# Mutating an antibody Fv against a Listeria heme-degrading monooxygenase

The target is the heme-degrading monooxygenase (ABM domain) of Listeria monocytogenes serovar 1/2a.

Target sequence: VVVFEYIHLRDEEIPIFLQMYQRASLHFSETPGLQSTKLTKAMNMNKFLIISFWDSEVFFHDWKKSPLSKEITNIMRKNNTQSGFSHE

Starting Fv, numbered sequentially along each chain: VH: QVQLQQWGAGLLKPSETLSLTCAVYGGSLRSDTFSWIRQPPGKGLEWIGEIFLGRFPNYNPSLKSRVTMSVDTSKNQFSLKVSSVTAADTAVYFCARFDLRKQALDVWGKGTTVTVSS VL: QSVLTQPPSASGTPGQRVSISCSGSSSNIGSQSVWWYQQLPGTAPKLLIFVNNKRPSGVPDRFSGSKSGTSASLAISGLRSEDEADYYCAAFDKSLKMTVFGTGTKVTVL

Co-folded model of the target and the binder:
Amino acid sequence: VVVFEYIHLRDEEIPIFLQMYQRASLHFSETPGLQSTKLTKAMNMNKFLIISFWDSEVFFHDWKKSPLSKEITNIMRKNNTQSGFSHE
Amino acid sequence: QVQLQQWGAGLLKPSETLSLTCAVYGGSLRSDTFSWIRQPPGKGLEWIGEIFLGRFPNYNPSLKSRVTMSVDTSKNQFSLKVSSVTAADTAVYFCARFDLRKQALDVWGKGTTVTVSS
Amino acid sequence: QSVLTQPPSASGTPGQRVSISCSGSSSNIGSQSVWWYQQLPGTAPKLLIFVNNKRPSGVPDRFSGSKSGTSASLAISGLRSEDEADYYCAAFDKSLKMTVFGTGTKVTVL
Repeated sequence: VVVFEYIHLRDEEIPIFLQMYQRASLHFSETPGLQSTKLTKAMNMNKFLIISFWDSEVFFHDWKKSPLSKEITNIMRKNNTQSGFSHE
Repeated sequence: QVQLQQWGAGLLKPSETLSLTCAVYGGSLRSDTFSWIRQPPGKGLEWIGEIFLGRFPNYNPSLKSRVTMSVDTSKNQFSLKVSSVTAADTAVYFCARFDLRKQALDVWGKGTTVTVSS
Repeated sequence: QSVLTQPPSASGTPGQRVSISCSGSSSNIGSQSVWWYQQLPGTAPKLLIFVNNKRPSGVPDRFSGSKSGTSASLAISGLRSEDEADYYCAAFDKSLKMTVFGTGTKVTVL
């Protein structure tokens, strides 16, 4: 299964997001069902796309419930950031 | 603003476990990343590990088998244990805060000298 | 083997400019922000430069940082006796998945 997550960030949110993603990625090898993941950015900045490959949709939904995923989401809200996530 | 205060046993015998604690004032373990760094006498700095958001440890691969970091959120403290110490673990140990916006370790404890007898 | 290499020493007379190089690789300086530390004898390191060239509040503007390719540089202009210290570069290394420090440079003011 391929998941696309679109992220829109304000300039001040970008350094924080990149640090959070970098640290989260150190734990991706321990994430059940995750085959691979890639962070890309649009040429005009402030827009990011995470492309992730999962053994099944259930594994992705379990990831979204995980403590690490929730902490990343919470810290973005705590820094008063306006960001959106979408997937298919 | 954020201040770090560290303590622990300074003299150990080979094979013992090193244990150090760092208290965080003016900040929260859950909002930042906190690290341990050591410096052997007359030598450079070596990163030992960090706890990301007070929950997720990342360790120096060369030390990972002997290192454990933990957090006591009720006391706003984090700790380092290094098992099976040898003379090579003799160093000044620092705790430090990694500021996500600066992308750097910006606040440091004063250091704790640890000596492992030979 | 050290990941980030610095010259072991550098020296100058008061008022001169001293530069310290930090040589890395694509897995660290080439793709990651660089920061610099000053360490006075018997003290903890103090953050001097972050995000390649930015100074924290309280750091004089005679300290400047730069980065090109896989190398970084710290410059001290208008050298003063209180600048006599050890200086370290640092960066995240993507291959090792950890923070790495440079080998350190002792600056002597003559």

Every structure and every effect on binding here is computed, a judgment drawn from a predicted interface and never a measurement.

## Heavy Gln103→Leu

Heavy Gln103→Leu is disfavored by the calculation, so the starting design remains the incumbent. The glutamine lies against target Gln19 and hydrogen-bonds to it. Leucine spreads over target Pro15, Ile16 and Gln19 but cannot form that bond, and farther off, heavy Asn58 loses its hydrogen bond to target His27. The added nonpolar contact apparently does not repay these losses.

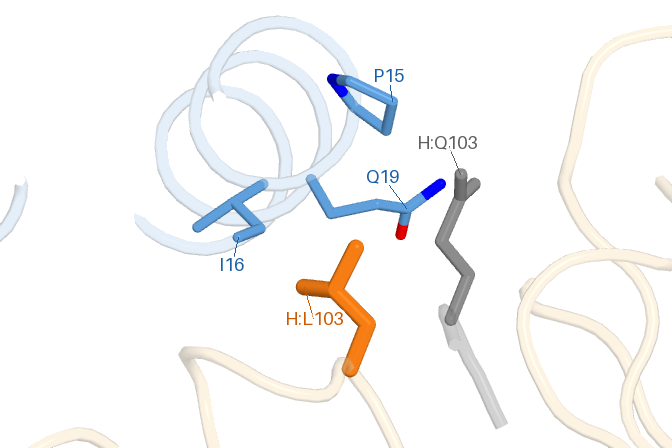
Heavy Gln103→Leu beside target Pro15, Ile16 and Gln19, with the old side chain gray, the new one orange and the target's residues blue. Each close-up shows one of several predicted models, with close polar atoms joined by dashes; the description keeps to bonds found in a majority of the models.

## Light Lys97→Ile

The calculation favors light Lys97→Ile, and this mutant becomes the incumbent. Lysine in this CDR-L3 position touches only target Leu26, whereas isoleucine also reaches Gln22 and Arg23 on the preceding helical turn. A branched hydrocarbon plausibly suits the leucine and the carbon stems of its polar neighbors, while removing a positive charge near the arginine. Heavy Pro57 also gains a backbone hydrogen bond to target His27.

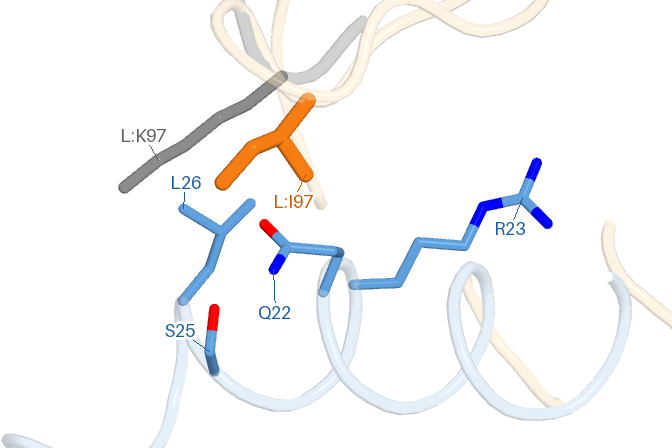
Light Lys97→Ile near target Gln22, Arg23 and Leu26, with the old binder laid onto the new pose.

## Heavy Arg55→Phe / heavy Phe98→Asn / light Ile97→Gln

This triple mutant is strongly disfavored. In the incumbent, heavy Arg55 rests on target Pro67, heavy Phe98 on target Arg23, and light Ile97 on target Gln22, Arg23 and Leu26. The mutant cannot be placed reliably on the target, so there are no new contacts to compare. Losing two nonpolar neighbors of target Arg23 may matter, but no single mutation can be blamed.

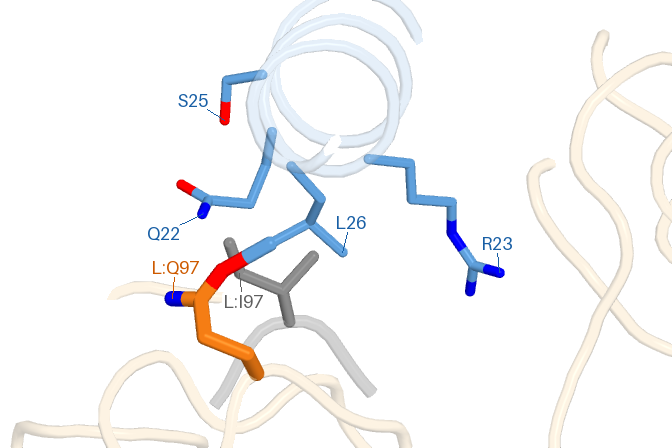
Light Ile97→Gln with target Gln22, Arg23, Ser25 and Leu26.

## Heavy Phe56→Met / light Ile97→Asn

The calculation disfavors this pair. Methionine at heavy 56 keeps the ring's contacts with target His27 and Leu68 but gives up Pro67. Asparagine at light 97 hydrogen-bonds to target Gln22 and still meets Leu26, yet no longer covers Arg23. Both mutations thin the nonpolar packing, and either could account for the result.

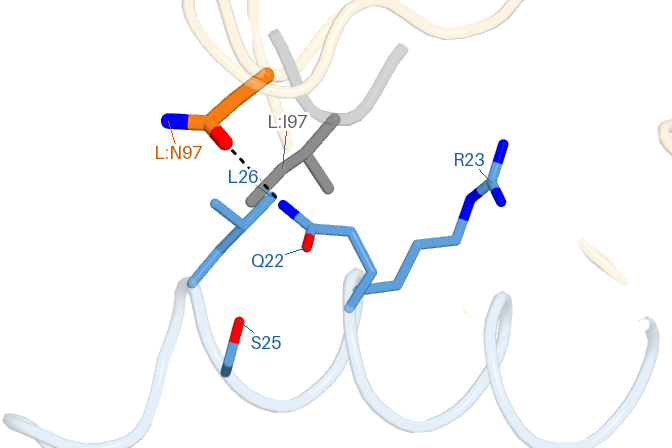
Light Ile97→Asn beside target Gln22, Arg23 and Leu26.

## Heavy Thr33→Ile

Heavy Thr33→Ile is neither favored nor disfavored, and the incumbent stands. Threonine has no lasting contact with the target, while isoleucine reaches target Arg23. However, heavy Phe98 loses its own contact with that arginine, and heavy Arg101 comes near the like charge of target Lys78. The gains and losses may simply cancel.

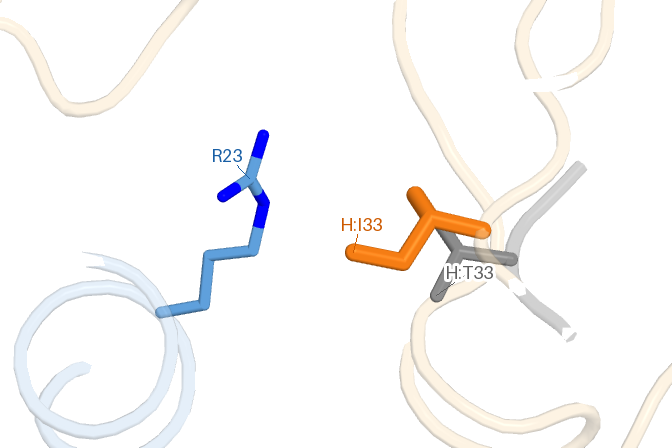
Heavy Thr33→Ile next to target Arg23.

## Heavy Leu100→Phe

The calculation is indifferent to heavy Leu100→Phe, so leucine stays. From CDR-H3, the leucine touches target Ile16, Met20 and Ile75. Phenylalanine keeps the first two and trades Ile75 for Arg23. The larger side chain seems to redistribute contact without improving the fit.

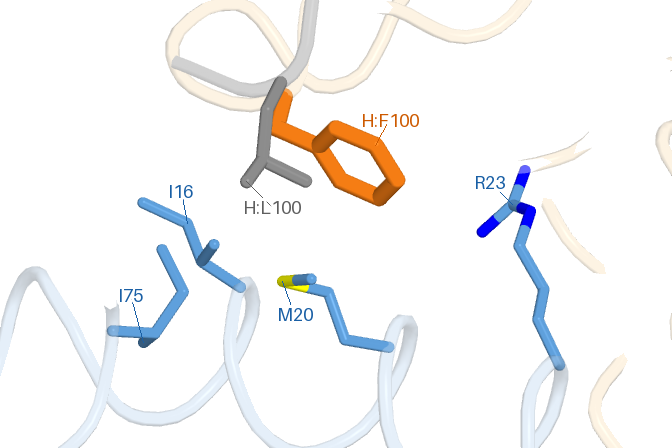
Heavy Leu100→Phe among target Ile16, Met20, Arg23 and Ile75.

## Heavy Leu53→Val / heavy Leu100→Trp

Together these mutations come out about level with the incumbent and are not kept. Shortening heavy 53 to valine preserves contact with target Glu71 but releases Met20. Tryptophan at heavy 100 spans target Ile16, Gln19, Met20 and Arg23, leaving Ile75. A salt bridge forms between heavy Arg30 and target Glu71, while heavy Pro57 loses its backbone bond to target His27. Even this broad ring brings no net predicted gain in this pairing.

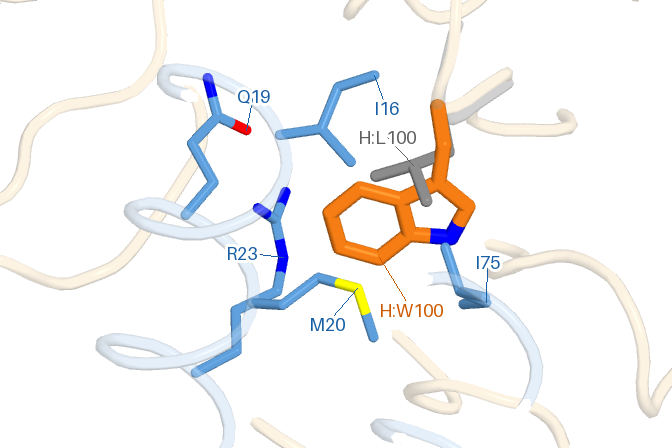
Heavy Leu100→Trp with target Ile16, Gln19, Met20, Arg23 and Ile75.

## Heavy Thr33→Ile / heavy Leu53→Gly / light Gln32→Glu

This combination is favored by the calculation, and all three mutations pass into the new incumbent. Heavy Ile33 again supplies a contact with target Arg23. Heavy 53, which lay against target Met20 and Glu71 as leucine, only grazes Glu71 and Ile75 as glycine, and heavy Arg30 forms a salt bridge with that glutamate. Light 32 hydrogen-bonds to target Gln19 both before and after.

Since heavy Thr33→Ile alone makes little difference, the gain probably needs at least one of its companions. Glycine may let CDR-H2 settle more comfortably, but that effect is not isolated.

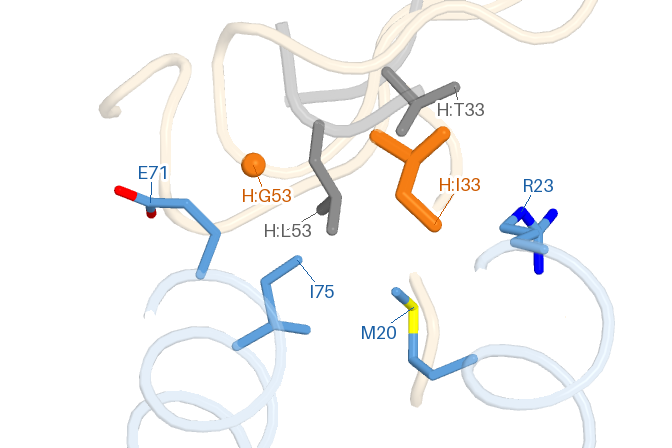
Heavy Leu53→Gly / heavy Thr33→Ile with target Met20, Arg23, Glu71 and Ile75.

## Heavy Glu50→Gln / heavy Gly53→His / heavy Asn58→Trp

The calculation disfavors these three CDR-H2 mutations. In the incumbent, heavy Glu50 forms a salt bridge with target Arg23, while heavy Asn58 hydrogen-bonds to that arginine's backbone and to target His27. The mutant docks differently: heavy Gln50 bonds to target Gln19 and Gln22, heavy Trp58 lies over target Pro15, Ile16 and Gln19, and heavy His53 brushes target Leu39. The shift suggests that the original polar contacts help set the antibody's position along the helix.

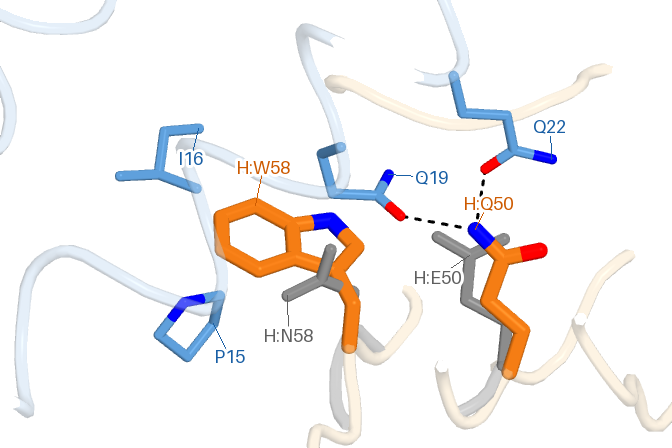
Heavy Asn58→Trp / heavy Glu50→Gln near target Pro15, Ile16, Gln19 and Gln22, with the old binder laid onto the new pose.

## Heavy Leu100→Phe, with glycine at heavy 53

On the present incumbent, heavy Leu100→Phe is disfavored. The ring retains leucine's contacts with target Ile16 and Met20 and adds Ile75, while heavy Ser31 and Asp32 gain polar interactions with target Lys78. These added contacts do not explain the decline. The same mutation is neutral in the earlier background, a reminder that an effect depends on the surrounding sequence.

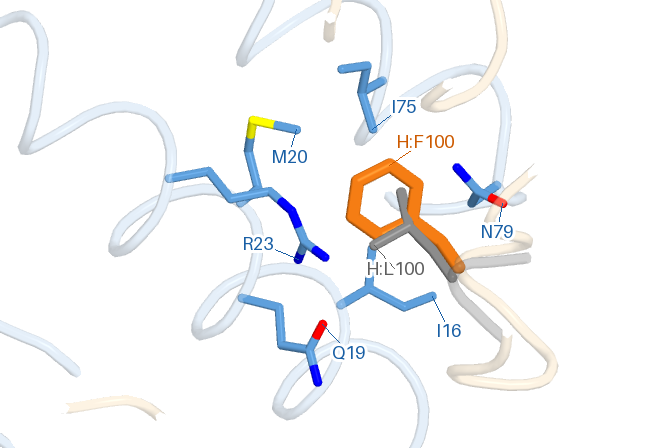
Heavy Leu100→Phe with target Ile16, Met20, Ile75 and their neighbors.

## Heavy Asp32→Asn / heavy Gly53→Leu / light Glu32→Gln

This mutant, which undoes two adopted mutations, is disfavored by the calculation. Heavy 32 makes no consistent target contact in either form, and light 32 keeps its bond to target Gln19. The restored heavy Leu53 returns to target Met20 and Glu71, but heavy Phe52 loses Met20 and heavy Arg30 loses its salt bridge. Leucine may be crowding its neighbors, although the removal of two negative charges could also contribute.

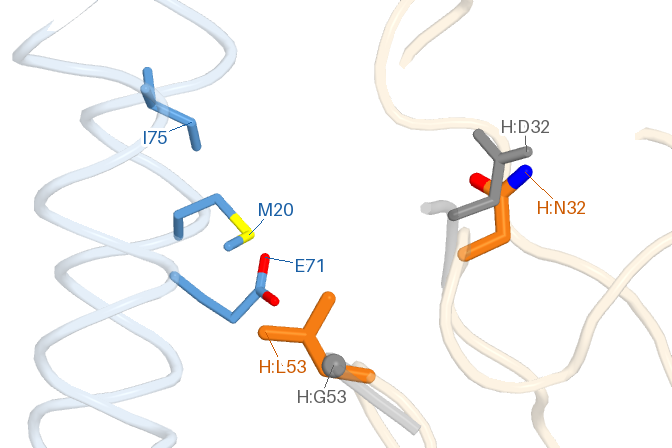
Heavy Gly53→Leu / heavy Asp32→Asn with target Met20, Glu71 and Ile75.

## Heavy Ser31→Glu / light Glu32→Asn

The calculation shows no clear preference for this pair, and the incumbent is unchanged. Glutamate at heavy 31 rests against target Lys78, as serine does, without forming a salt bridge of its own. Light Asn32 keeps the hydrogen bond to target Gln19 and adds one to Gln22. Meanwhile heavy Asn58 slips off target Leu26 and light Ile97 off target Gln22, perhaps offsetting the new bond.

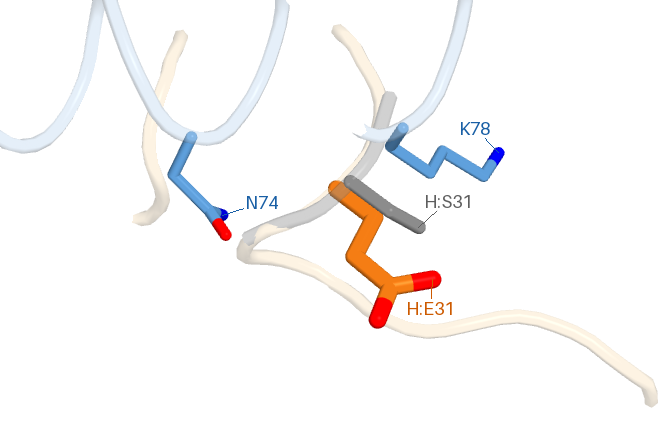
Heavy Ser31→Glu beside target Asn74 and Lys78.

## Heavy Asp32→Ser

Heavy Asp32→Ser leaves the prediction essentially where it was and is not carried forward. Neither side chain holds a steady contact with the target. Next door, heavy Ser31 exchanges its contact with target Lys78 for a backbone hydrogen bond to Asn79. The charge at heavy 32 appears dispensable here.

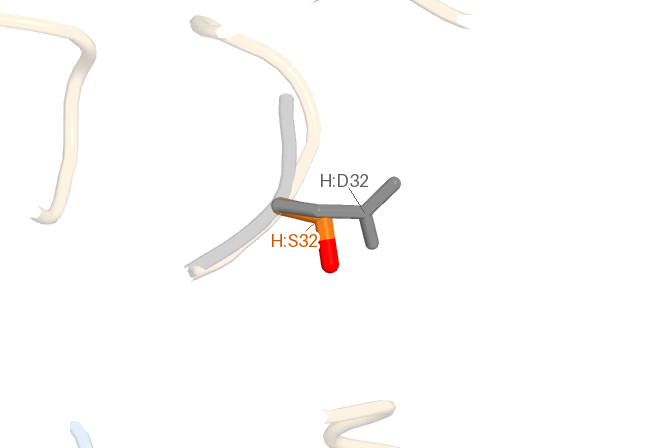
Heavy Asp32→Ser, with no target residue close enough to be drawn.

## Heavy Arg30→Tyr / heavy Leu100→Ser

The calculation favors this double mutant, which takes over as the incumbent. Tyrosine at heavy 30 gives up the salt bridge to target Glu71 and only skims that residue. Serine at heavy 100 scarcely reaches target Ile16, where leucine lay against both Ile16 and Met20. Heavy Phe52 gains contact with target Glu71, but the changes are mostly losses and do not readily explain the improvement.

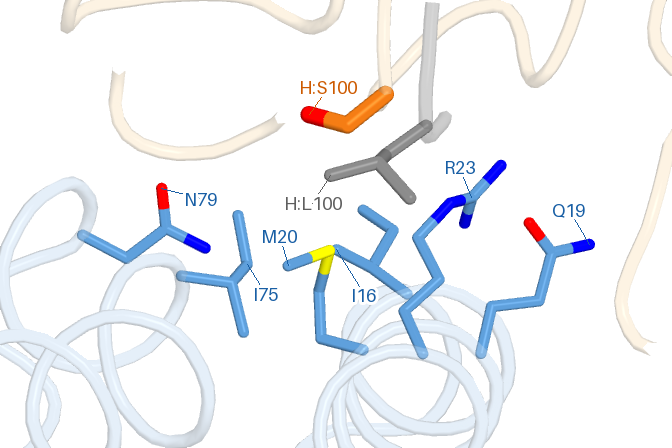
Heavy Leu100→Ser with target Ile16, Gln19, Met20 and their neighbors.

## Heavy Asn58→Met

Heavy Asn58→Met is heavily disfavored. The asparagine touches target Leu26 and hydrogen-bonds to both His27 and the backbone of Arg23. With methionine, the prediction finds no dependable arrangement of the complex. Because this is a single mutation, it is good evidence that the position matters, probably because a short amide can donate and accept hydrogen bonds in a way that a thioether cannot.

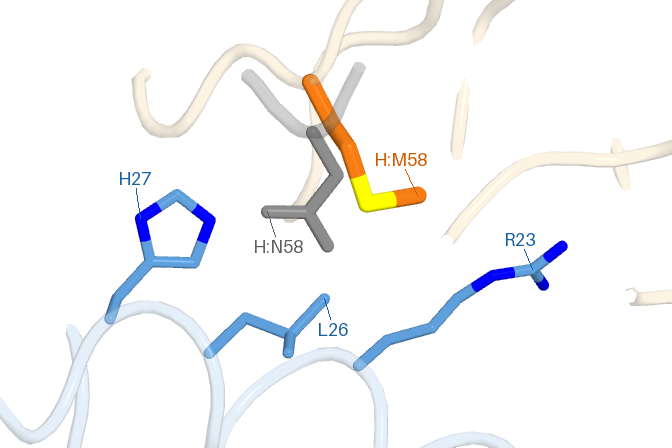
Heavy Asn58→Met with target Arg23, Leu26 and His27.

## Heavy Ser100→Leu

Restoring leucine through heavy Ser100→Leu is disfavored by the calculation. Where serine hardly meets the target, leucine regains Ile16 and Met20, and heavy Asp32 and Arg101 pick up contacts too. The reversal isolates serine as the preferred residue in this background, though the contacts do not show why. A small polar side chain may let the loop sit more easily. The contribution of heavy Tyr30 remains unresolved.

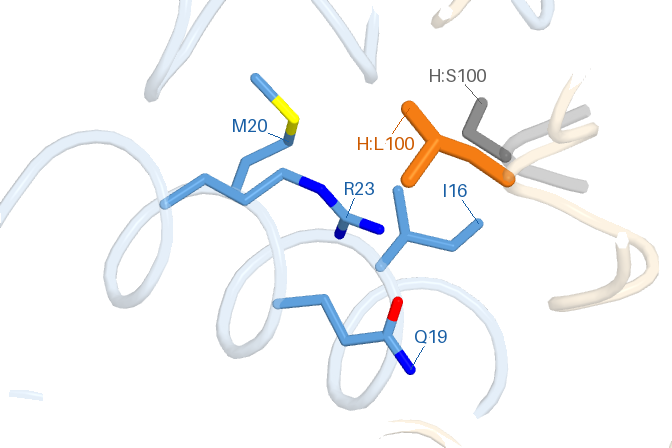
Heavy Ser100→Leu near target Ile16, Gln19, Met20 and Arg23.

## Heavy Gly53→Leu / heavy Ser100→Phe / light Glu32→Ser

The calculation disfavors this trio by a wide margin. Two positions that scarcely touched the target now press on it, heavy Leu53 at Glu71, Ile72 and Ile75, and heavy Phe100 at Ile16, Met20 and Ile75. Light Ser32 loses the hydrogen bond to target Gln19, and heavy Phe52 comes away from target Met20, His27 and Leu68. The added bulk may lever that central ring out of place, though the lost bond could share the blame.

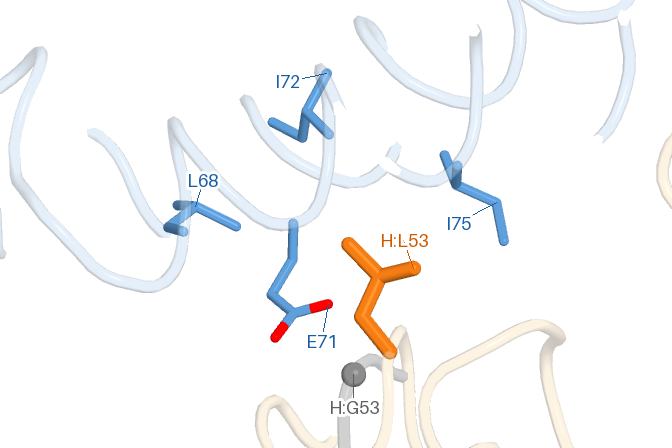
Heavy Gly53→Leu among target Leu68, Glu71, Ile72 and Ile75.

## Heavy Phe52→Thr / heavy Phe56→Trp

This pair is strongly disfavored. Heavy Phe52 bridges two target helices, touching Met20, Arg23, Ala24 and His27 on one and Leu68 and Glu71 on the other. Threonine retains only Glu71. Tryptophan at heavy 56 preserves the contacts with target His27, Pro67 and Leu68, so losing the ring at heavy 52 is the likelier cause, although the two mutations are not tested separately.

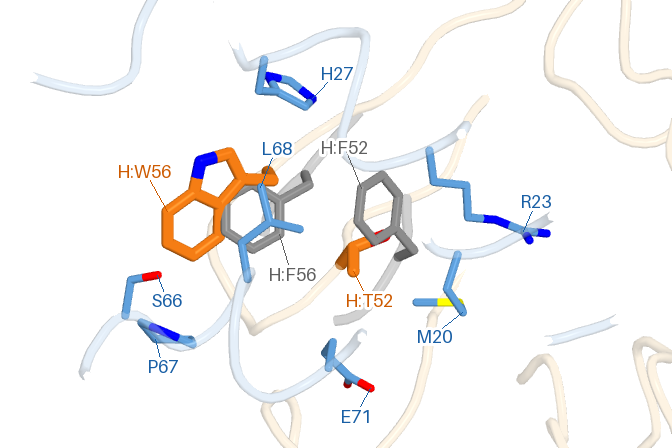
Heavy Phe52→Thr / heavy Phe56→Trp with target Met20, Arg23, His27, Pro67, Leu68 and Glu71.

## The final design and what the target wants

The best design is the incumbent established by heavy Arg30→Tyr / heavy Leu100→Ser. It also carries heavy Thr33→Ile / heavy Leu53→Gly / light Gln32→Glu / light Lys97→Ile. The calculation favors it greatly over the start and predicts its interface with confidence.

Final Fv: VH: QVQLQQWGAGLLKPSETLSLTCAVYGGSLYSDIFSWIRQPPGKGLEWIGEIFGGRFPNYNPSLKSRVTMSVDTSKNQFSLKVSSVTAADTAVYFCARFDSRKQALDVWGKGTTVTVSS VL: QSVLTQPPSASGTPGQRVSISCSGSSSNIGSESVWWYQQLPGTAPKLLIFVNNKRPSGVPDRFSGSKSGTSASLAISGLRSEDEADYYCAAFDKSLIMTVFGTGTKVTVL

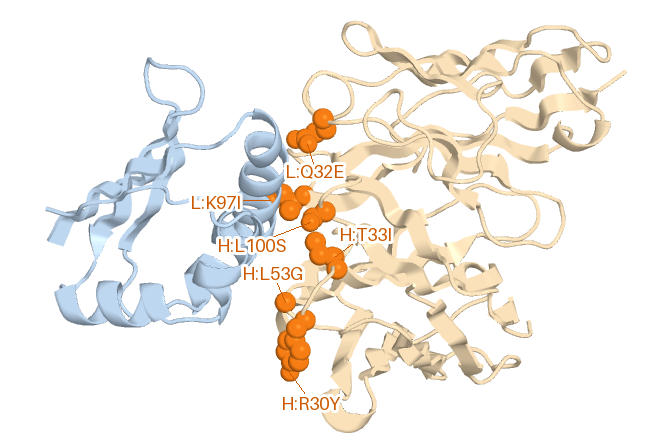
The whole final complex, with the target pale blue, the binder pale orange and the side chains that differ from the start as orange spheres.

The predictions favor an interface built around CDR-H2. Heavy Phe52 provides an aromatic ring between two target helices, and heavy Phe56 covers target His27, Pro67 and Leu68. Beside them, heavy 58 calls for a short hydrogen-bonding amide, and the acidic heavy Glu50 pairs with target Arg23. Of these four positions, only heavy 58 is tested alone.

On the light chain, the predictions favor branched, nonpolar isoleucine at position 97, facing target Gln22 and Leu26. They accommodate several side chains at light 32 that can hydrogen-bond to target Gln19. Nearby, heavy 103 fares better as polar glutamine than as leucine.

Small residues at heavy 53 and 100 accompany the best predicted binding, with direct evidence for serine at 100 and only combined mutations supporting glycine at 53. The calculation argues against refilling those positions with bulky hydrophobic groups, shrinking the central ring or replacing the polar anchors. Extra contacts around the edge do not reliably improve predicted binding, particularly when heavy Phe52 loses contact as they form.